# Redesigning a minibinder for Cx9C motif-containing protein 4

The target is mitochondrial Cx9C motif-containing protein 4 from Schizosaccharomyces.

Target sequence: MVDCQKEACNLQSCIQRNQYNQGNCEKFVNDLLLCCKRWYDKNSLTGNEAPHTCPELKPLLRQLSSRNLT

Starting binder sequence: DIEAKNYTIHISVNEPELIESIRLVGDSDRRDVLEIELKDGEIITITIEVLKDGAARLSVESKDPVRVARLGSPNANLVWVGDFLFLIEVTPN

Predicted complex (target, then binder):
Amino acid sequence: MVDCQKEACNLQSCIQRNQYNQGNCEKFVNDLLLCCKRWYDKNSLTGNEAPHTCPELKPLLRQLSSRNLT
Amino acid sequence: DIEAKNYTIHISVNEPELIESIRLVGDSDRRDVLEIELKDGEIITITIEVLKDGAARLSVESKDPVRVARLGSPNANLVWVGDFLFLIEVTPN
Repeated sequence: MVDCQKEACNLQSCIQRNQYNQGNCEKFVNDLLLCCKRWYDKNSLTGNEAPHTCPELKPLLRQLSSRNLT
Repeated sequence: DIEAKNYTIHISVNEPELIESIRLVGDSDRRDVLEIELKDGEIITITIEVLKDGAARLSVESKDPVRVARLGSPNANLVWVGDFLFLIEVTPN
């Protein structure tokens, strides 16, 4: 079951070791966003609540679009 | 970073250029309020409650959708507010 916890933990670790500067951790932000997209793709018709590590779908899609990850 | 009486609050955001100011407004030794002003004038209010086991419980008020996730560390939370991703970590002074 994909809940994106691993991606979120990896992002947290990167931020912590980079003095809380997310700009040095863009790869991990991208990885988390893509994981969340896979979750929504797989579960869009199930009624299950998205993982709390993931944004709502609309902001998620905006983030993916602005990063050209669509 | 923001220092409260007994804790240091570490704040990381994915779009720091869109943040106008971050202010700590608190009147309790176990509860502090962060007021985050965005450049467009929107206010995000994060209330941080530090529990007796050292965990940080966050309550977020915003016009945008909010998601709060606790990771493997009980004192750190990932918070989605609209397009913003915050990591907020509280450490004892």

Every structure and binding effect described here is a computed prediction, not a measurement.

Trial 1. The predicted binding verdict for H10K and L87V in the binder is steady against the reference, meaning the best design so far, here the starting one. Lysine lies against target Y20 as histidine did, and the shorter valine still reaches target Q12 and I15. Both positions seem to tolerate a new side chain that keeps the same partners. Neither replacement is carried forward.

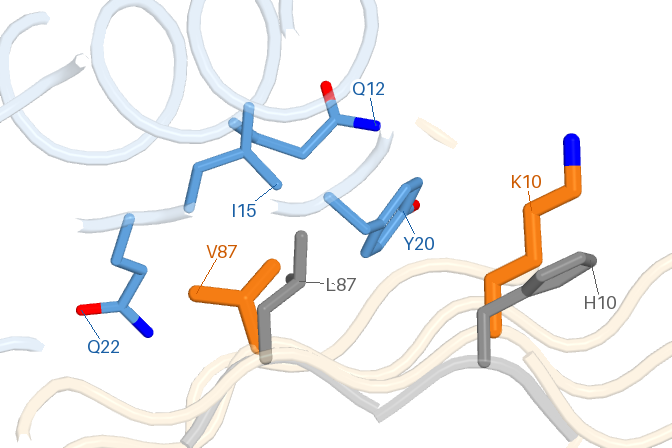
Binder replacements L87V and H10K near target Q12, I15, Y20 and Q22, with old side chains in gray, new ones in orange and target residues in blue. Here and below, any dashes link polar atoms that lie close in one sampled model; the text follows the consensus of the predictions, so the two can differ.

Trial 2. Introduced together, V68A, D83N and L85R are a predicted setback for binding. Position 68 keeps its backbone hydrogen bond to target H52, but neutral N83 trades a salt bridge with target R62 for a hydrogen bond and packing. R85 adds contacts with target Q22 and V29 while bringing its positive charge close to the target's R67. The lost charge pair and the new repulsion could both contribute, and the reference stays.

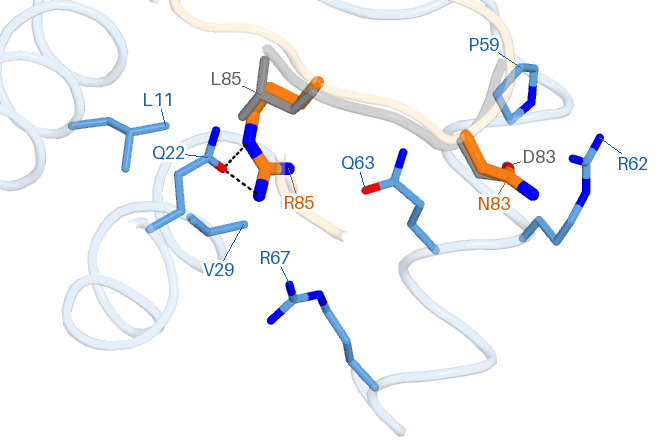
L85R and D83N, with target residues including Q22, V29, R62 and R67.

Trial 3. Under I11V, S12T and P65K, computed affinity for the target holds about steady. Binder position 11 only grazed target Y20, so shortening it removes little. T12 still leans on Y20 but gives up serine's hydrogen bonds to the Y20 backbone and target Q22. Meanwhile, K65 adds a salt bridge to target E56 where proline only packed. Gain and loss may cancel, and the reference is unchanged.

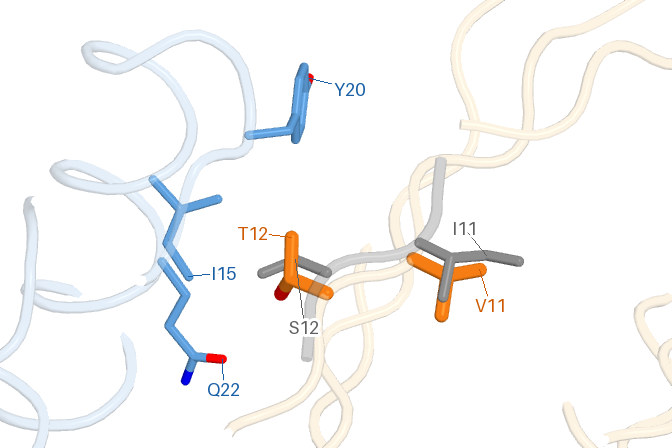
S12T and I11V beside target I15, Y20 and Q22.

Trial 4. The N77K and L87V variant is predicted to perform better than the reference. Position 77 has no stable contact with the target before or after, and V87 keeps target I15 while letting go of Q12. Elsewhere, binder R70 gains a backbone hydrogen bond to target Q5, though that also appeared in trials 1 and 2. Since L87V brought no gain alongside H10K, N77K may matter, but the contacts don't show how. Both replacements enter the reference.

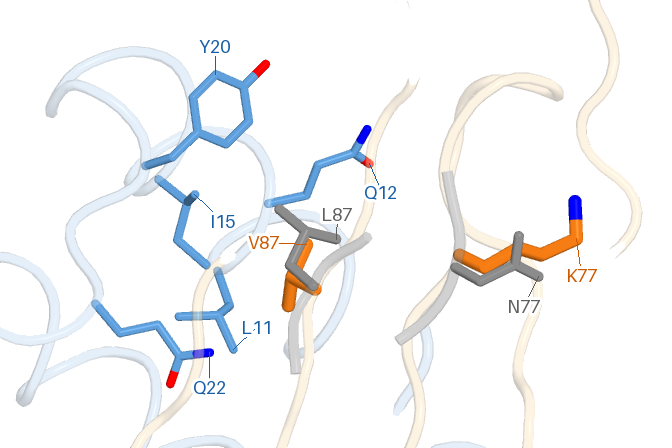
L87V and N77K, with target L11, Q12, I15, Y20 and Q22.

Trial 5. Following I11L and S73L, the modelled complex shows essentially unchanged binding. L11 brushes target Y20 just as isoleucine did. In a binder loop, L73 cannot make serine's hydrogen bond to target Q12 and only skims Q12 and Q16. Binder E89 picks up a hydrogen bond to Q12 while losing one to Y20, so the polar contacts may simply be reshuffling. Neither replacement is kept.

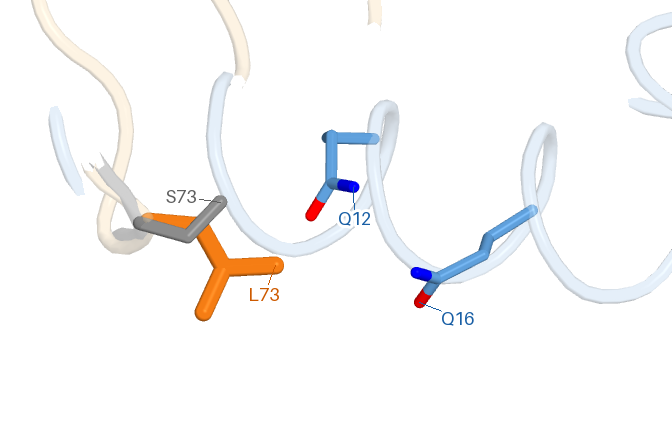
S73L next to target Q12 and Q16.

Trial 6. All told, the H10K, D32Y and R70P variant is expected to bind about as well as the reference. K10 again rests on target Y20, and binder position 32 makes no lasting contact either way. Proline preserves the backbone hydrogen bond from position 70 to target Q5, which suggests that the arginine side chain is dispensable there. The reference stands.

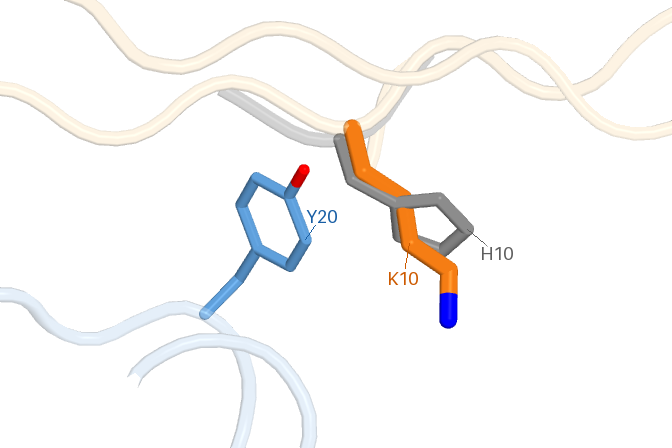
H10K beside target Y20.

Trial 7. For L71T and W80H, the predicted verdict is little change. T71 keeps target Q12 but no longer covers A8. Histidine, like tryptophan, has a ring that can pack and donate a hydrogen bond, and it retains target C54, P55 and the bond to the T53 backbone. It loses L33, probably because it is smaller. New packing of binder A76 on target Q12 and binder L85 on target V29 may compensate. The pair is not adopted.

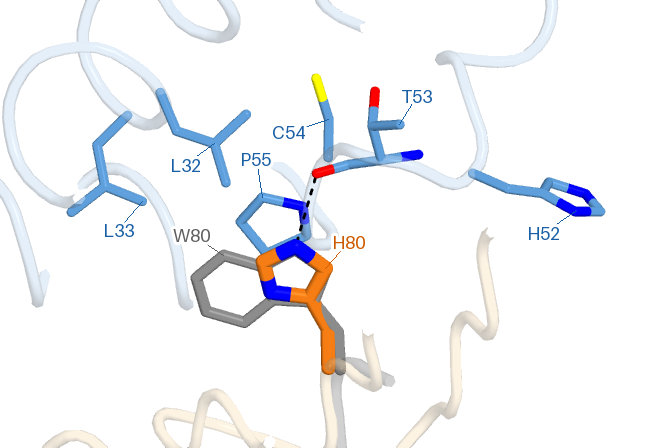
W80H among target L32, L33, H52, T53, C54 and P55.

Trial 8. Together, V13R and L78K are a large setback for predicted binding. R13 gains a backbone hydrogen bond to target Q22 as binder S12 loses its own. L78 used to pack on target A8, whereas lysine reaches toward L32 and T53 and hydrogen bonds to the T53 backbone. Putting a charge into these partly nonpolar surroundings may cost more than the bond repays, although V13R could share the blame. Both are dropped.

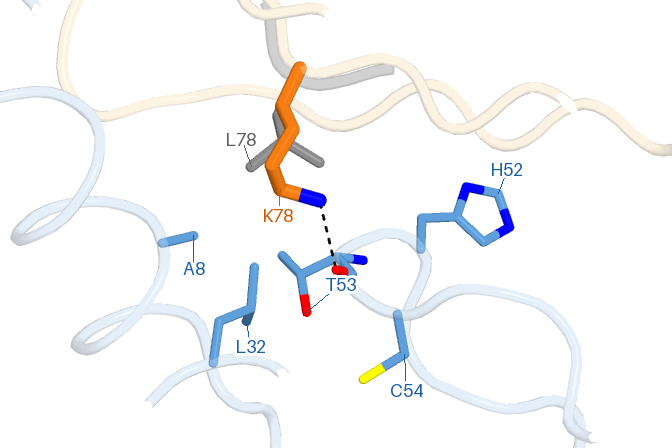
L78K with target A8, L32, H52, T53 and C54.

Trial 9. With E15K and L78P, computed affinity goes down sharply. Reversing the charge at binder position 15 removes a hydrogen bond to target Q63, and P78 loses leucine's contact with target A8. Proline also lacks the backbone NH used in strand pairing, so it may distort this strand. Two different replacements of L78 have now accompanied large losses, hinting that the leucine matters, though neither was tried alone. The reference stays.

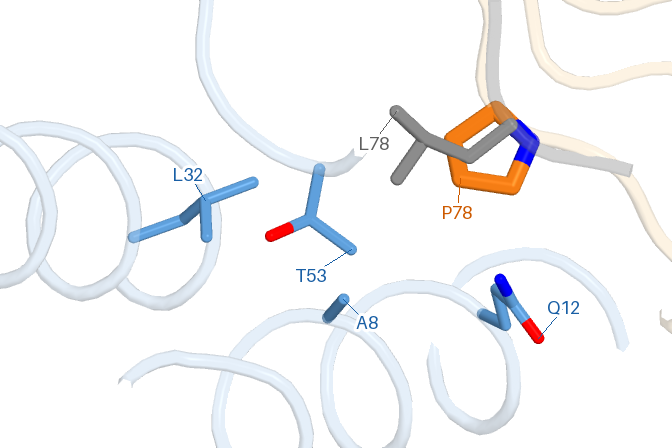
L78P with target A8, Q12, L32 and T53.

Trial 10. Against the target, the A69M and L85V variant is predicted to perform worse than the reference. Methionine keeps alanine's contacts with target H52 and T53 and extends to Q5 and A8, while V85 retains the backbone hydrogen bond to target Q22. However, binder V68 loses its backbone bond to H52, and binder R67 its bond to target P55. The bulkier M69 may be nudging its strand away from the target. Neither replacement is retained.

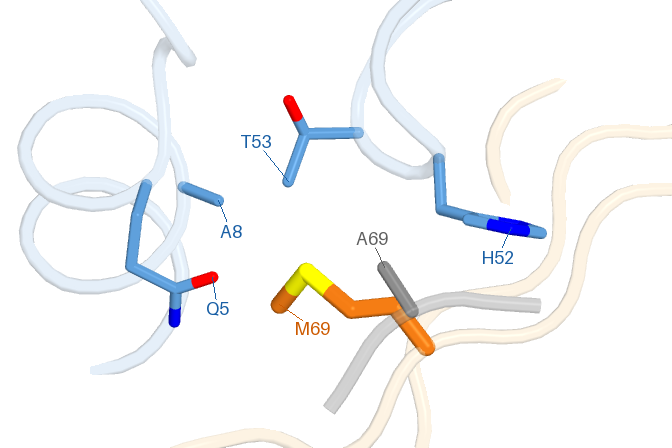
A69M amid target Q5, A8, H52 and T53.

Trial 11. After S12N and L71E, the complex shows impaired binding in the prediction. N12 hydrogen bonds to the backbone of target Y20 but loses serine's bonds to Q22. E71 leaves target A8 and Q12 for Q5, and the neighboring binder residues G72 and S73 lose their hydrogen bonds to Q12. A carboxylate may be a poor fit where leucine covered a helix surface, loosening the whole loop. The reference is unchanged.

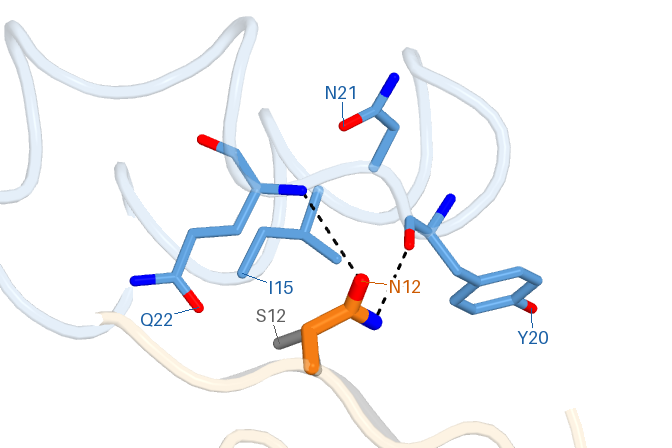
S12N near target I15, Y20, N21 and Q22.

Trial 12. Overall, the G26R, E35R and V68I variant is predicted to bind the target more strongly. Binder positions 26 and 35 have no persistent target contact before or after, and I68 makes the same backbone hydrogen bond to target H52 as valine. Backbone bonds to target Q12 and Q63 actually disappear, so the contacts don't explain the gain. An effect on the binder's own sheet or overall charge is possible. All three replacements join the reference.

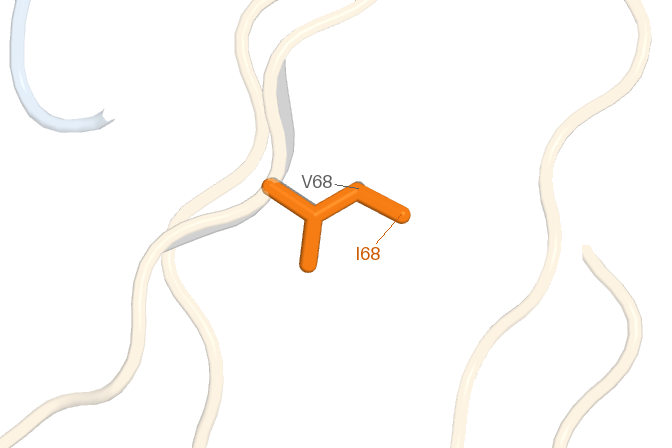
V68I, with no target residue close enough to be drawn.

Trial 13. For A76G and L85K, the computed verdict is much worse. In the reference, A76 lightly touches target Q12 and L85 makes a backbone hydrogen bond to target Q22. The variant yields no reliable bound arrangement, so new contacts cannot be read. Glycine can destabilize a strand, and lysine may bring unwelcome positive charge, as suspected for arginine in trial 2, but both ideas are guesses. The pair is discarded.

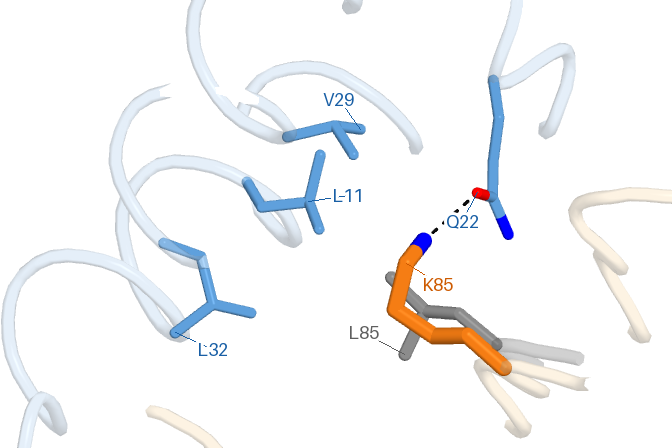
L85K with target L11, Q22, V29 and L32.

Trial 14. Introduced into this binder, I11L and R70P are a predicted improvement. L11 still only grazes target Y20, P70 keeps the backbone hydrogen bond to target Q5, and binder G72 regains its backbone bond to target Q12. Proline might steady the entry into that loop. Each replacement appeared earlier in a neutral trial, so the benefit may depend on their pairing or on the surrounding sequence. Both are carried forward.

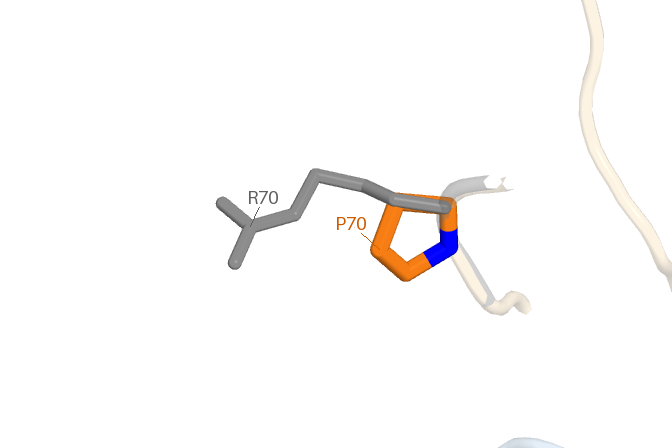
R70P, with no target residue near enough to appear.

Trial 15. Under L71I, G82E and D83E, expected affinity falls steeply. I71 keeps target A8 and Q12, although binder G72 loses its bond to Q12. Glycine 82 barely reached target P55 and P59, whereas E82 forms a salt bridge with R62. E83 keeps aspartate's bridge to R62 and shifts its packing from P59 to Q63. The extra salt bridge does not rescue the variant, perhaps because the binder loop needs glycine's flexibility. The reference stands.

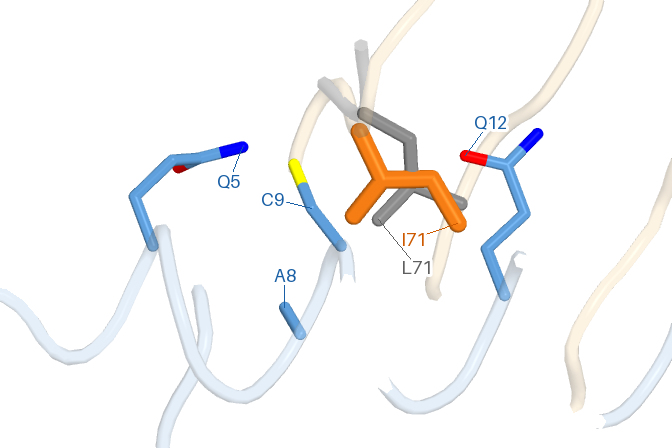
L71I against target Q5, A8, C9 and Q12.

Trial 16. The H10K and S59R variant performs far worse than the reference in the prediction. K10 packs on target Y20 as before, and binder position 59 forms no regular contact as either residue. Elsewhere, hydrogen bonds to target Q63 change hands and binder E89 shifts from target Q16 toward Y20, hardly enough to explain the drop. H10K appeared in two neutral trials, so suspicion falls on S59R, without proof. Neither is kept.

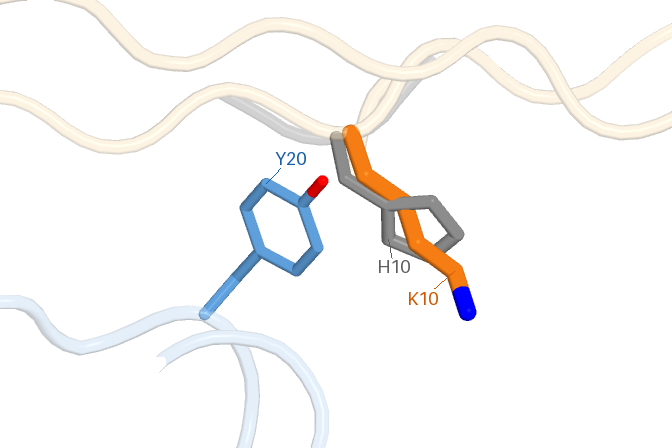
H10K alongside target Y20.

Trial 17. Following D40S and G72S, the modelled complex shows severely impaired binding. Binder position 40 stays out of steady contact, while S72 keeps glycine's backbone hydrogen bond to target Q12 and adds another through its side chain. Farther off, binder E15 loses its bond to target Q63. The contacts give no clear cause, but this loop may favor a backbone shape that glycine adopts more easily. The reference stays.

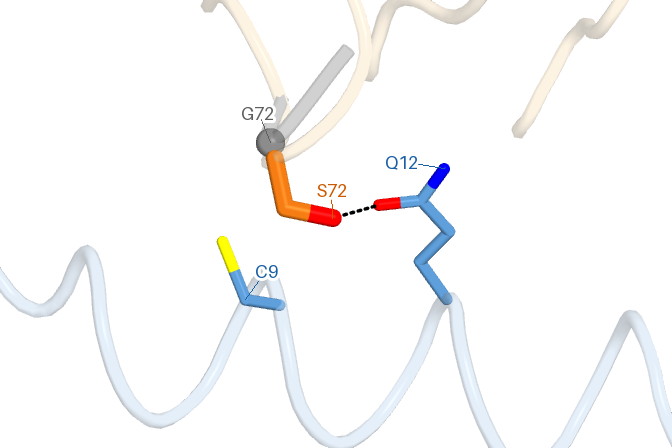
G72S near target C9 and Q12.

Trial 18. All told, the V13E and V33I variant is predicted to bind more strongly. E13 only skims target Q22, as valine did, and binder position 33 has no stable contact before or after. Binder S12 gains packing on target I15 and binder E89 a hydrogen bond to target Y20, while binder N14 loses its backbone bond to Q22. Any benefit looks indirect and cannot be assigned to either replacement. Both enter the reference.

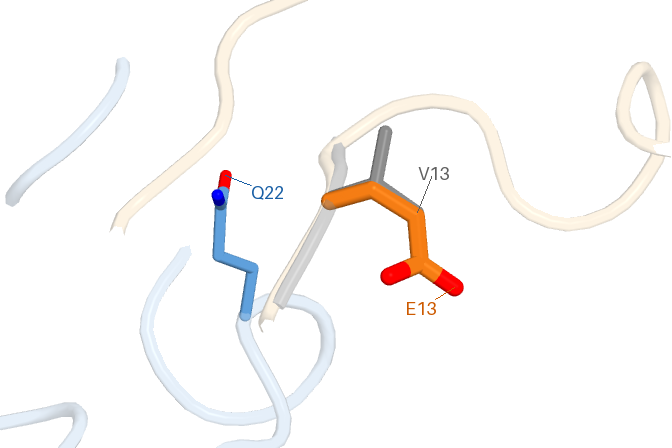
V13E beside target Q22.

That variant is the best design overall. It carries I11L, V13E, G26R, V33I, E35R, V68I, R70P, N77K and L87V, and is predicted to bind far better than the starting design, with a confidently modelled interface.

Final binder sequence: DIEAKNYTIHLSENEPELIESIRLVRDSDRRDILRIELKDGEIITITIEVLKDGAARLSVESKDPVRIAPLGSPNAKLVWVGDFLFVIEVTPN

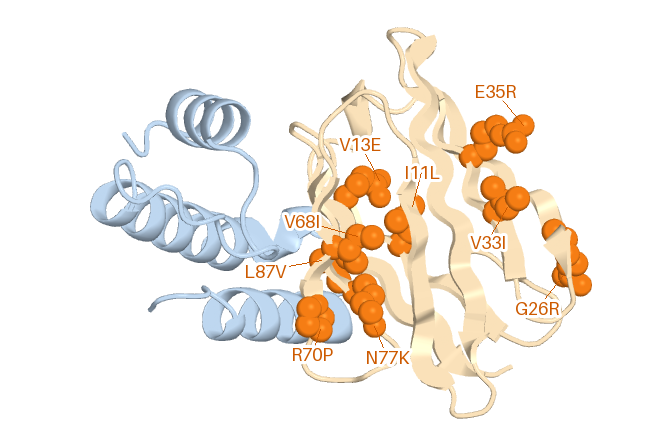
The final complex, with the target in pale blue, the binder in pale orange and side chains that differ from the start as orange spheres.

So what does this target want? Replacements always came in groups, so the lessons for single positions are inferences. The predictions favor a nonpolar center, with binder L71 on target A8 and Q12, L78 on A8 and T53, and V87 on I15. Binder position 80 suits a ring that packs on target C54 and P55 and hydrogen bonds to the T53 backbone, with tryptophan also reaching L33. They favor a small alanine at binder position 69, against target H52 and T53, and backbone hydrogen bonds from binder positions 68, 70, 72 and 85 to target H52, Q5, Q12 and Q22, respectively.

Around that center, the favored design pairs binder R67 with target E56 and binder D83 with target R62. Binder S12 hydrogen bonds to target Q22, binder N14 and E15 to target Q63, and binder E89 to target Q16 and Y20. Either histidine or lysine can cover Y20 from binder position 10.

The predictions argue against charge at binder positions 71, 78 and 85, proline at 78, and replacing the loop glycines at 72 and 82, even for an extra polar bond. They favor keeping the main contacts intact while varying the residues around and behind them, where most of the retained replacements sit.